User: A phenylalanine on a strand, beside a short helix, marks this site on Hcp, the type VI secretion system tube protein of Pantoea sp. How does this 63-residue minibinder meet it?

Target: MASSLFMRVDGISGESQDADHQGWIDILYFTWGASQPGNMHTGGGGGAGKVSFKDLSVVAYIDRATPPLLKYCASGKHISKVEVVSCKAGGTQMEYCLITLEDVLMTDINFSGSQGPDGIAMRYGFQAAKINYAYWEQAANGGKGPQTSTGWNIKENREI

Starting binder: QSEEEKEEDEGMRNRKKLERIAEQLIEYLEKKIKKAGSEEEREEAEMILEALEEILEELREEQ

In silico complex, binder last:
Amino acid sequence: MASSLFMRVDGISGESQDADHQGWIDILYFTWGASQPGNMHTGGGGGAGKVSFKDLSVVAYIDRATPPLLKYCASGKHISKVEVVSCKAGGTQMEYCLITLEDVLMTDINFSGSQGPDGIAMRYGFQAAKINYAYWEQAANGGKGPQTSTGWNIKENREI
Amino acid sequence: QSEEEKEEDEGMRNRKKLERIAEQLIEYLEKKIKKAGSEEEREEAEMILEALEEILEELREEQ
Repeated sequence: MASSLFMRVDGISGESQDADHQGWIDILYFTWGASQPGNMHTGGGGGAGKVSFKDLSVVAYIDRATPPLLKYCASGKHISKVEVVSCKAGGTQMEYCLITLEDVLMTDINFSGSQGPDGIAMRYGFQAAKINYAYWEQAANGGKGPQTSTGWNIKENREI
Repeated sequence: QSEEEKEEDEGMRNRKKLERIAEQLIEYLEKKIKKAGSEEEREEAEMILEALEEILEELREEQ
């Protein structure tokens, strides 16, 4: 099955055969998010609370990337960069969302509980010091339109 | 328990969890190799299996 979601991990090769993402990791789905406490009566005598970012959770079938990812998780060494890209499916494939994580700790590796025709899927968890989210609107001709992006230095709790 | 002892306990539990995951992956890959429909499929699974066996050995040595 051709995947519309791909992940690149610095120093680790996956098995994707997508023409634009050869050697990336094919992803079934991912979850990511951020929250900030919405209390009108802010605690701690300060202004707004600190933004809380959830780990990036990625589900992918077991492939050649699984062992080195497990090794990173076991060792606690940081990965320089992890990228997750979402592409529109179909004939003309366009990247419309890119999440970039920098200075990344692999926080979890486990069986996802999902099985499919290509085997058993894993869940990989990532936490990063910096994140960037980029989104592109699709132009009338089907290509990339205007970009919107937001970056955040989570360790320093500030916008980049 | 002190903060240091809590971190050591969590580290030990995490390594045992990773050891169990590696063992389960090895078991899965051994079955996949037996059922492989092509030499390429078998070789790919064997390469992953060998890497996992090395990692499992490393995890066990730290206990």

Model: The binder's first helix lays Ile21, Gln24 and Leu25 against that residue, the target's Phe111. Its second helix sets Ile48, Ala51, Leu52 and Ile55 around the target's Pro67. All structures and binding effects here come from computation, not experiment.

User: Taking the best design so far as the parent, what does the binder mutant Arg15Phe/Leu25Glu/Leu59Phe do?

Model: Leu25 rests on the target's Ile62, Phe111 and Met122; Arg15 grazes its Ala74, and Leu59 its Leu70 and Ala74. Predicted binding is greatly reduced, and no reliable pose emerges. Burying a charge at 25 is a plausible cause, though the edits are not separated.

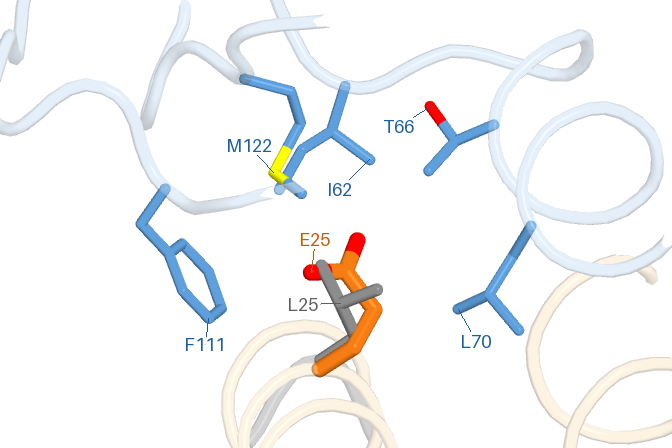
Leu25Glu laid onto the parent's pose near Ile62, Phe111 and Met122, with the old side chain gray, the new orange and target residues blue. The close-ups each come from a single predicted structure, whose polar contacts are dashed; some don't hold up in repeat predictions, and the text doesn't count them.

User: What about Glu40Arg?

Model: Glu40, on the second helix, has no lasting target contact. Predicted binding is essentially unchanged. Arginine makes none either, which probably explains why the charge reversal is tolerated.

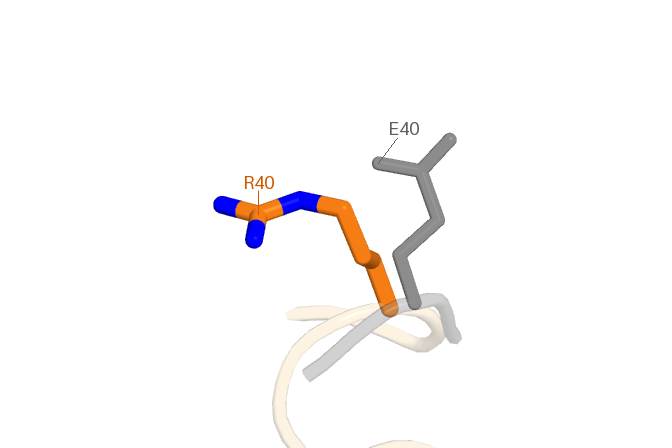
Glu40Arg, with no target residue close enough to draw.

User: And Ile48Met?

Model: Ile48 lies against the target's Asp63, Arg64 and Pro67. Predicted binding is improved, and this mutant becomes the parent. Methionine keeps those partners, and its longer, flexible chain may let the helices settle better. Binder Lys17 gains a hydrogen bond to Asn110, Leu18 reaches Leu70 and Leu25 reaches Thr66, while Ile21 leaves Asn110.

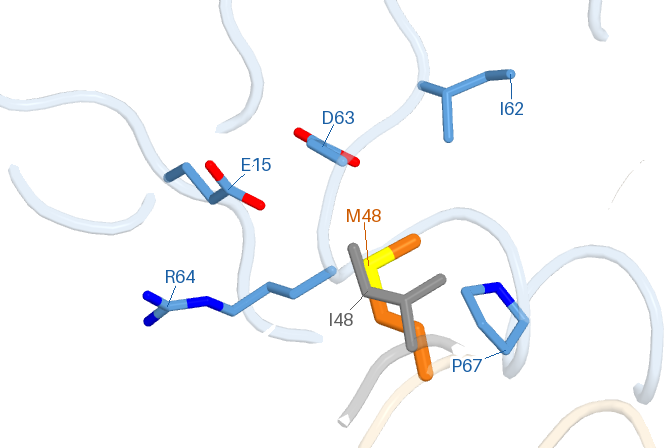
Ile48Met beside the target's Asp63, Arg64 and Pro67.

User: How does Gln24Tyr fare?

Model: Gln24 leans on the target's Phe111. The edit reduces predicted binding. Tyrosine adds the target's Ile120, and binder Ile21 reaches Ile109, but Leu25 loses Thr66 and Met122, and Lys17 its hydrogen bond. The ring may nudge the first helix out of place.

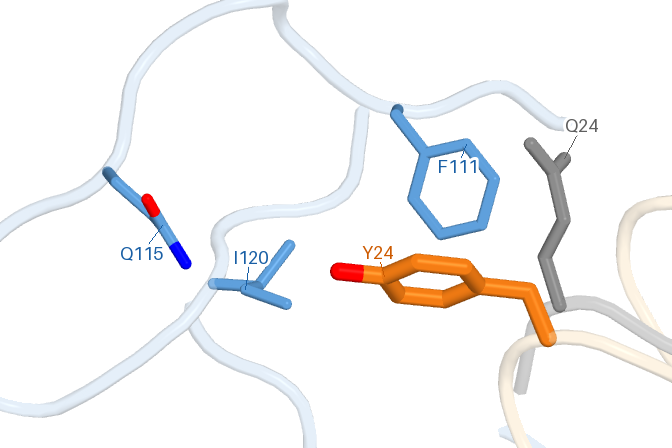
Gln24Tyr near the target's Phe111, Gln115 and Ile120.

User: What happens with Ala22Val/Glu27Lys/Glu44Leu?

Model: Ala22 brushes the target's Leu70, and Glu27 has no stable partner. Glu44 forms a salt bridge with the target's Arg64, despite sitting near its like-charged Glu15. Predicted binding is sharply reduced. Val22 presses on Leu70, Lys27 stays free, and Leu44 touches Glu15. The bridge disappears, as do the contacts gained with Met48; losing it or crowding position 22 could be responsible.

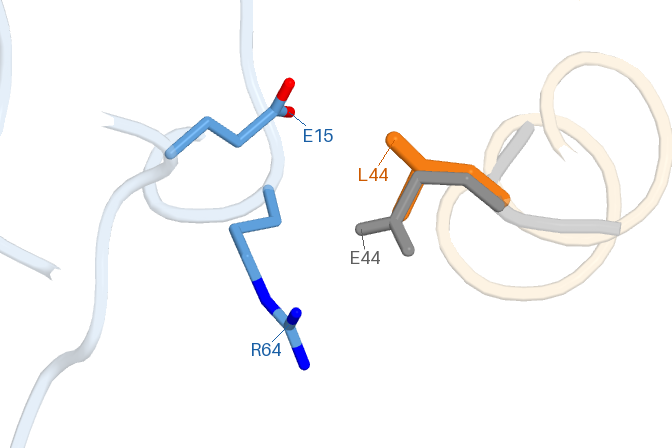
Glu44Leu beside the target's Glu15 and Arg64.

User: And Leu18Ile/Ala51Ser/Leu59Thr?

Model: Leu18 covers the target's Leu70, Cys73 and Ala74, Ala51 skims its Pro67, and Leu59 meets its Ala74. Together the edits reduce predicted binding. Ile18 and Ser51 keep similar contacts, but Thr59 lets go of Ala74. That loss may matter, as may the lower helix propensity of all three replacements.

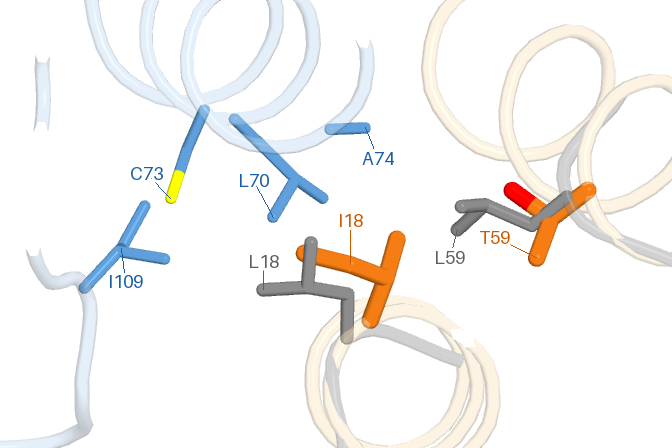
Leu18Ile and Leu59Thr near the target's Leu70, Cys73 and Ala74.

User: What does Ala22Val/Gln24Phe/Glu44Leu do?

Model: In the parent, these positions meet the target's Leu70, Phe111 and Arg64, respectively. Predicted binding is greatly reduced. Val22 presses on Leu70, Phe24 adds Ile120, and Leu44 touches Arg64 but cannot pair with its charge. Both mutants carrying Val22 and Leu44 lose the contacts gained with Met48, which casts suspicion on that pair without singling out either.

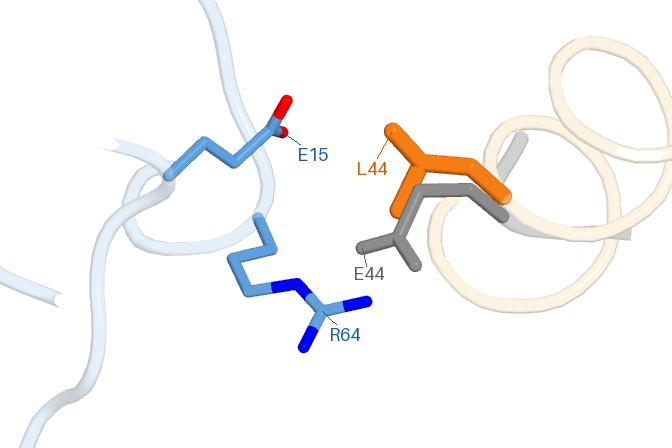
Glu44Leu in this mutant, with the target's Glu15 and Arg64.

User: What about Ile21Gln?

Model: Ile21 sits against the target's Phe111. This single edit leaves predicted binding much reduced. Glutamine touches Asn110 and Phe111 and hydrogen-bonds to the latter's backbone, while binder Leu18 loses Leu70. The new bond apparently cannot repay removing a hydrophobic group and shielding an amide from water.

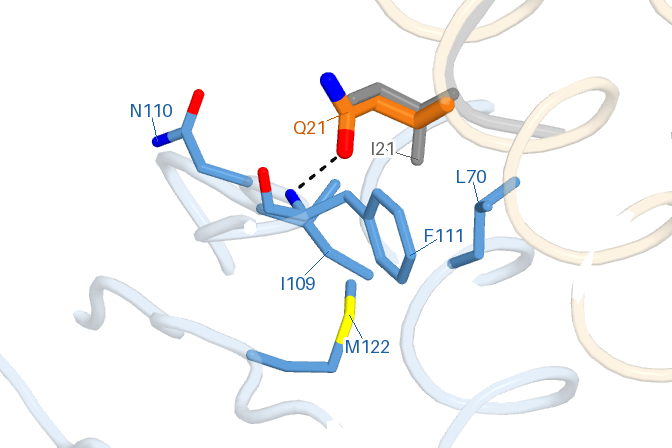
Ile21Gln among the target's Leu70, Asn110, Phe111 and Met122.

User: And Ser2Asn?

Model: Ser2 lies in the binder's N-terminal loop, with no regular target contact. Predicted binding stays about level. Asparagine also finds no partner, so the interface probably goes undisturbed.

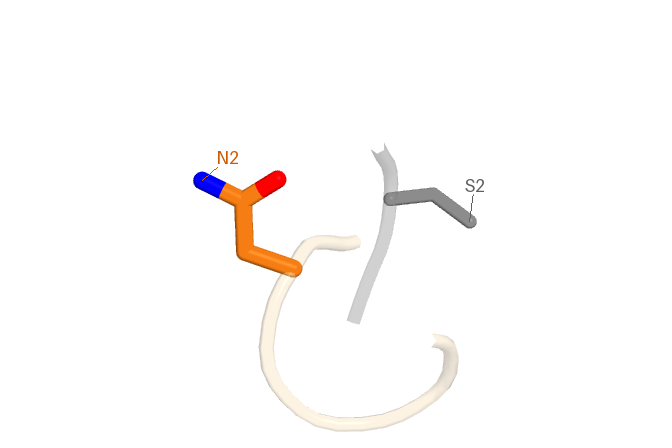
Ser2Asn, with the old binder laid onto the new pose and no target residue in range.

User: How does Lys17His/Ile55Tyr/Leu59Trp turn out?

Model: Lys17 makes a salt bridge with the target's Asp108 and a hydrogen bond with its Asn110. Ile55 lies along the target's Pro67, Leu70 and Lys71, and Leu59 against its Ala74. Predicted binding is severely reduced, with no dependable pose. Histidine is shorter and mostly neutral, and two large rings may crowd the target's helix, but the causes cannot be separated.

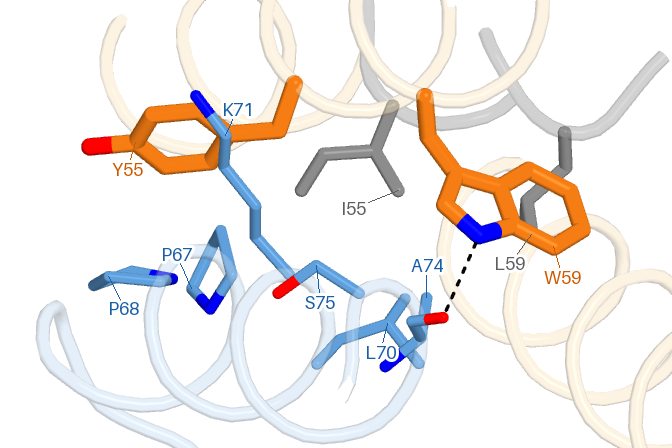
Ile55Tyr and Leu59Trp near the target's Pro67, Leu70, Lys71 and Ala74.

User: What about Met12Glu/Glu19Met/Ala51Gln?

Model: Met12 and Glu19, on the first helix, hold no target contacts, and Ala51 only skims the target's Pro67. Predicted binding is improved, making this the new parent. Gln51 now rests against Pro67, while Glu12 and Met19 stay clear of the target. Better cover for the proline ring could explain the gain, although the other edits may help through the binder's own fold.

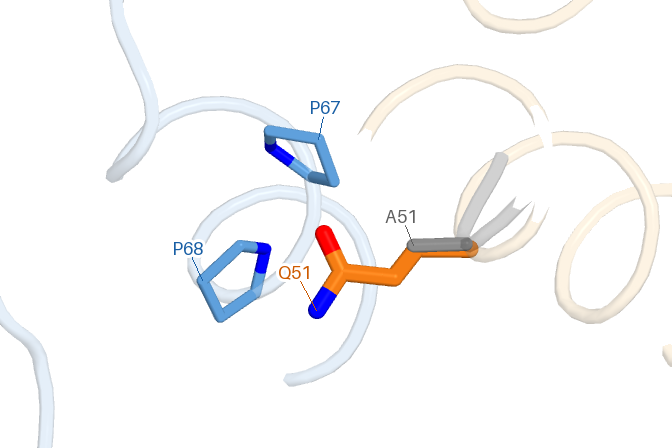
Ala51Gln beside the target's Pro67 and Pro68.

User: And Ala22Met/Gln24Ile/Ile55Asp?

Model: Ala22 grazes the target's Leu70, Gln24 meets its Phe111, and Ile55 spans its Pro67, Leu70 and Lys71. The result is greatly reduced predicted binding. Met22 presses on Leu70, Ile24 keeps Phe111, and Asp55 trades its packing for a salt bridge with Lys71. Binder Leu18 and Leu25 also shed contacts. An exposed ion pair is probably a poor substitute for hydrophobic cover, though the other edits may share the blame.

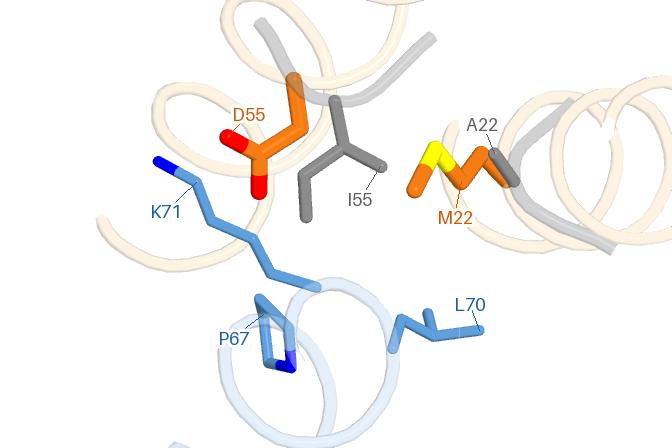
Ile55Asp and Ala22Met near the target's Pro67, Leu70 and Lys71.

User: What does Ile21Thr/Leu25Met/Gln51Asp do?

Model: Ile21 touches the target's Phe111, Leu25 its Ile62, Thr66, Phe111 and Met122, and Gln51 its Pro67. Predicted binding is strongly reduced. Thr21 only brushes its neighbors, Met25 loses Ile62, and Asp51 keeps Pro67. Thinner hydrophobic packing around Phe111 would fit the Ile21Gln result, but no edit is isolated here.

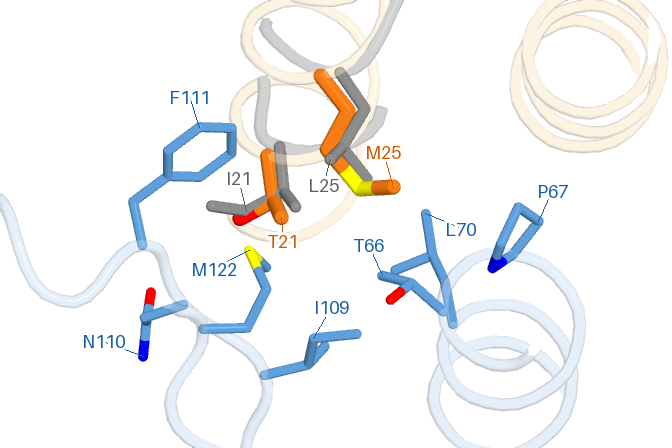
Leu25Met and Ile21Thr near the target's Thr66, Phe111 and Met122.

User: And Met48Ala?

Model: Met48 spans the target's Asp63, Arg64 and Pro67. With this edit, predicted binding is greatly reduced. Alanine scarcely reaches Pro67, and binder Glu44 and Leu59 lose their packing against Arg64 and Ala74. A sizeable side chain here seems to seat the whole second helix.

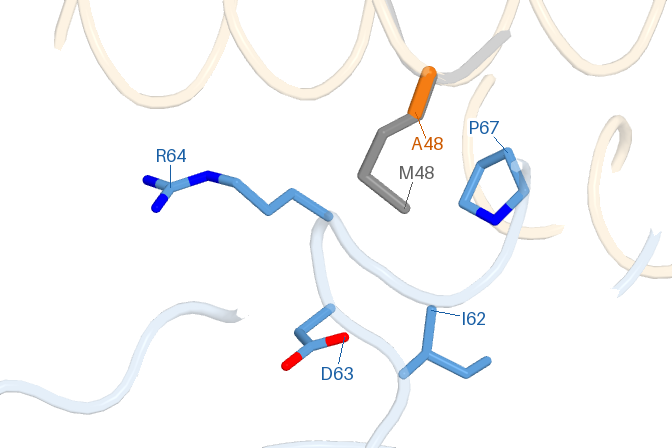
Met48Ala facing the target's Asp63, Arg64 and Pro67.

User: What about Lys31Arg?

Model: Lys31, on the first helix, has no persistent target partner. Predicted binding is effectively unchanged. Arginine keeps the charge and also stays unengaged, so little difference is expected.

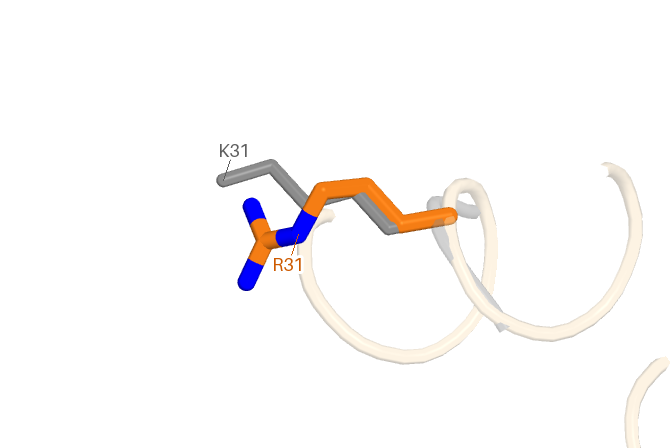
Lys31Arg, with no target residue near enough to show.

User: And Ile55Met?

Model: Ile55 contacts the target's Pro67, Leu70 and Lys71. Predicted binding is reduced. Methionine keeps Leu70 and Lys71 but misses Pro67; binder Leu59 loses Ala74, while Ile21 gains Leu70. Isoleucine's compact, branched shape seems to fit this spot better.

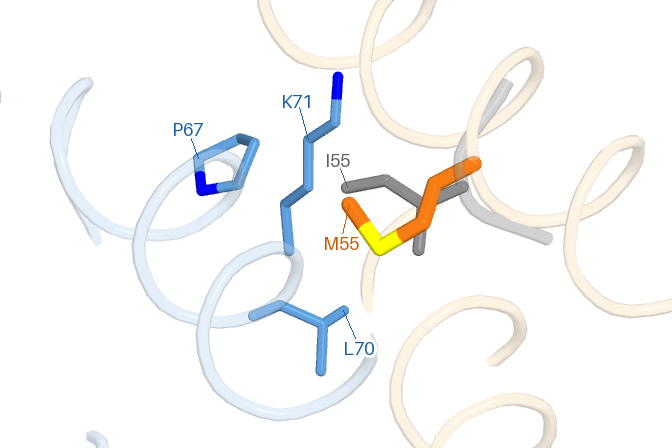
Ile55Met beside the target's Pro67, Leu70 and Lys71.

User: Which design is best overall?

Model: It is the one carrying Met12Glu/Glu19Met/Ile48Met/Ala51Gln. Its predicted binding is greatly improved over the start, and its interface is modelled with confidence.

Final binder: QSEEEKEEDEGERNRKKLMRIAEQLIEYLEKKIKKAGSEEEREEAEMMLEQLEEILEELREEQ

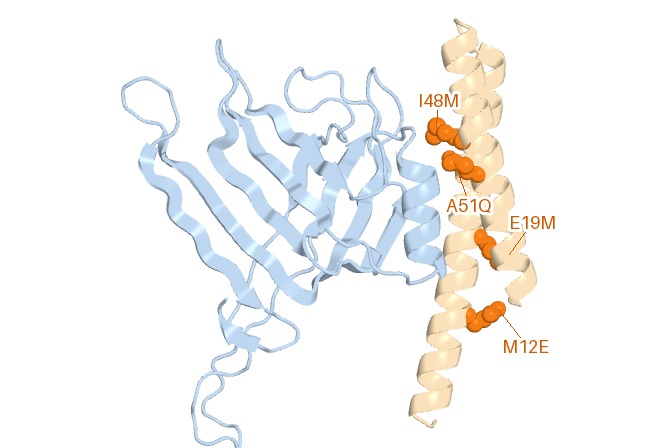
The final complex, with the target pale blue, the binder pale orange and the changed side chains as orange spheres.

User: So what does this target want from a binder?

Model: The predictions favor aliphatic side chains over two neighboring patches. On the first helix, binder Ile21 and Leu25 cover the target's Phe111, flanked by Leu18 on its Leu70, Cys73 and Ala74 and Tyr28 on its Ile62 and Ile120. On the second, long, flexible Met48, Leu52 and branched Ile55 surround the target's Pro67, with Gln51 possibly helping and Leu59 reaching Ala74. At the edges, the favored design pairs Lys17 with the target's Asp108 and Glu44 with its Arg64.

Single edits argue against glutamine at binder position 21, tyrosine at 24, alanine at 48 and methionine at 55. Combined edits suggest, less firmly, avoiding charges at 25 and 55, extra bulk at 22 and 59, and loss of either salt bridge. An added hydrogen bond or ion pair is not predicted to make up for lost hydrophobic packing here.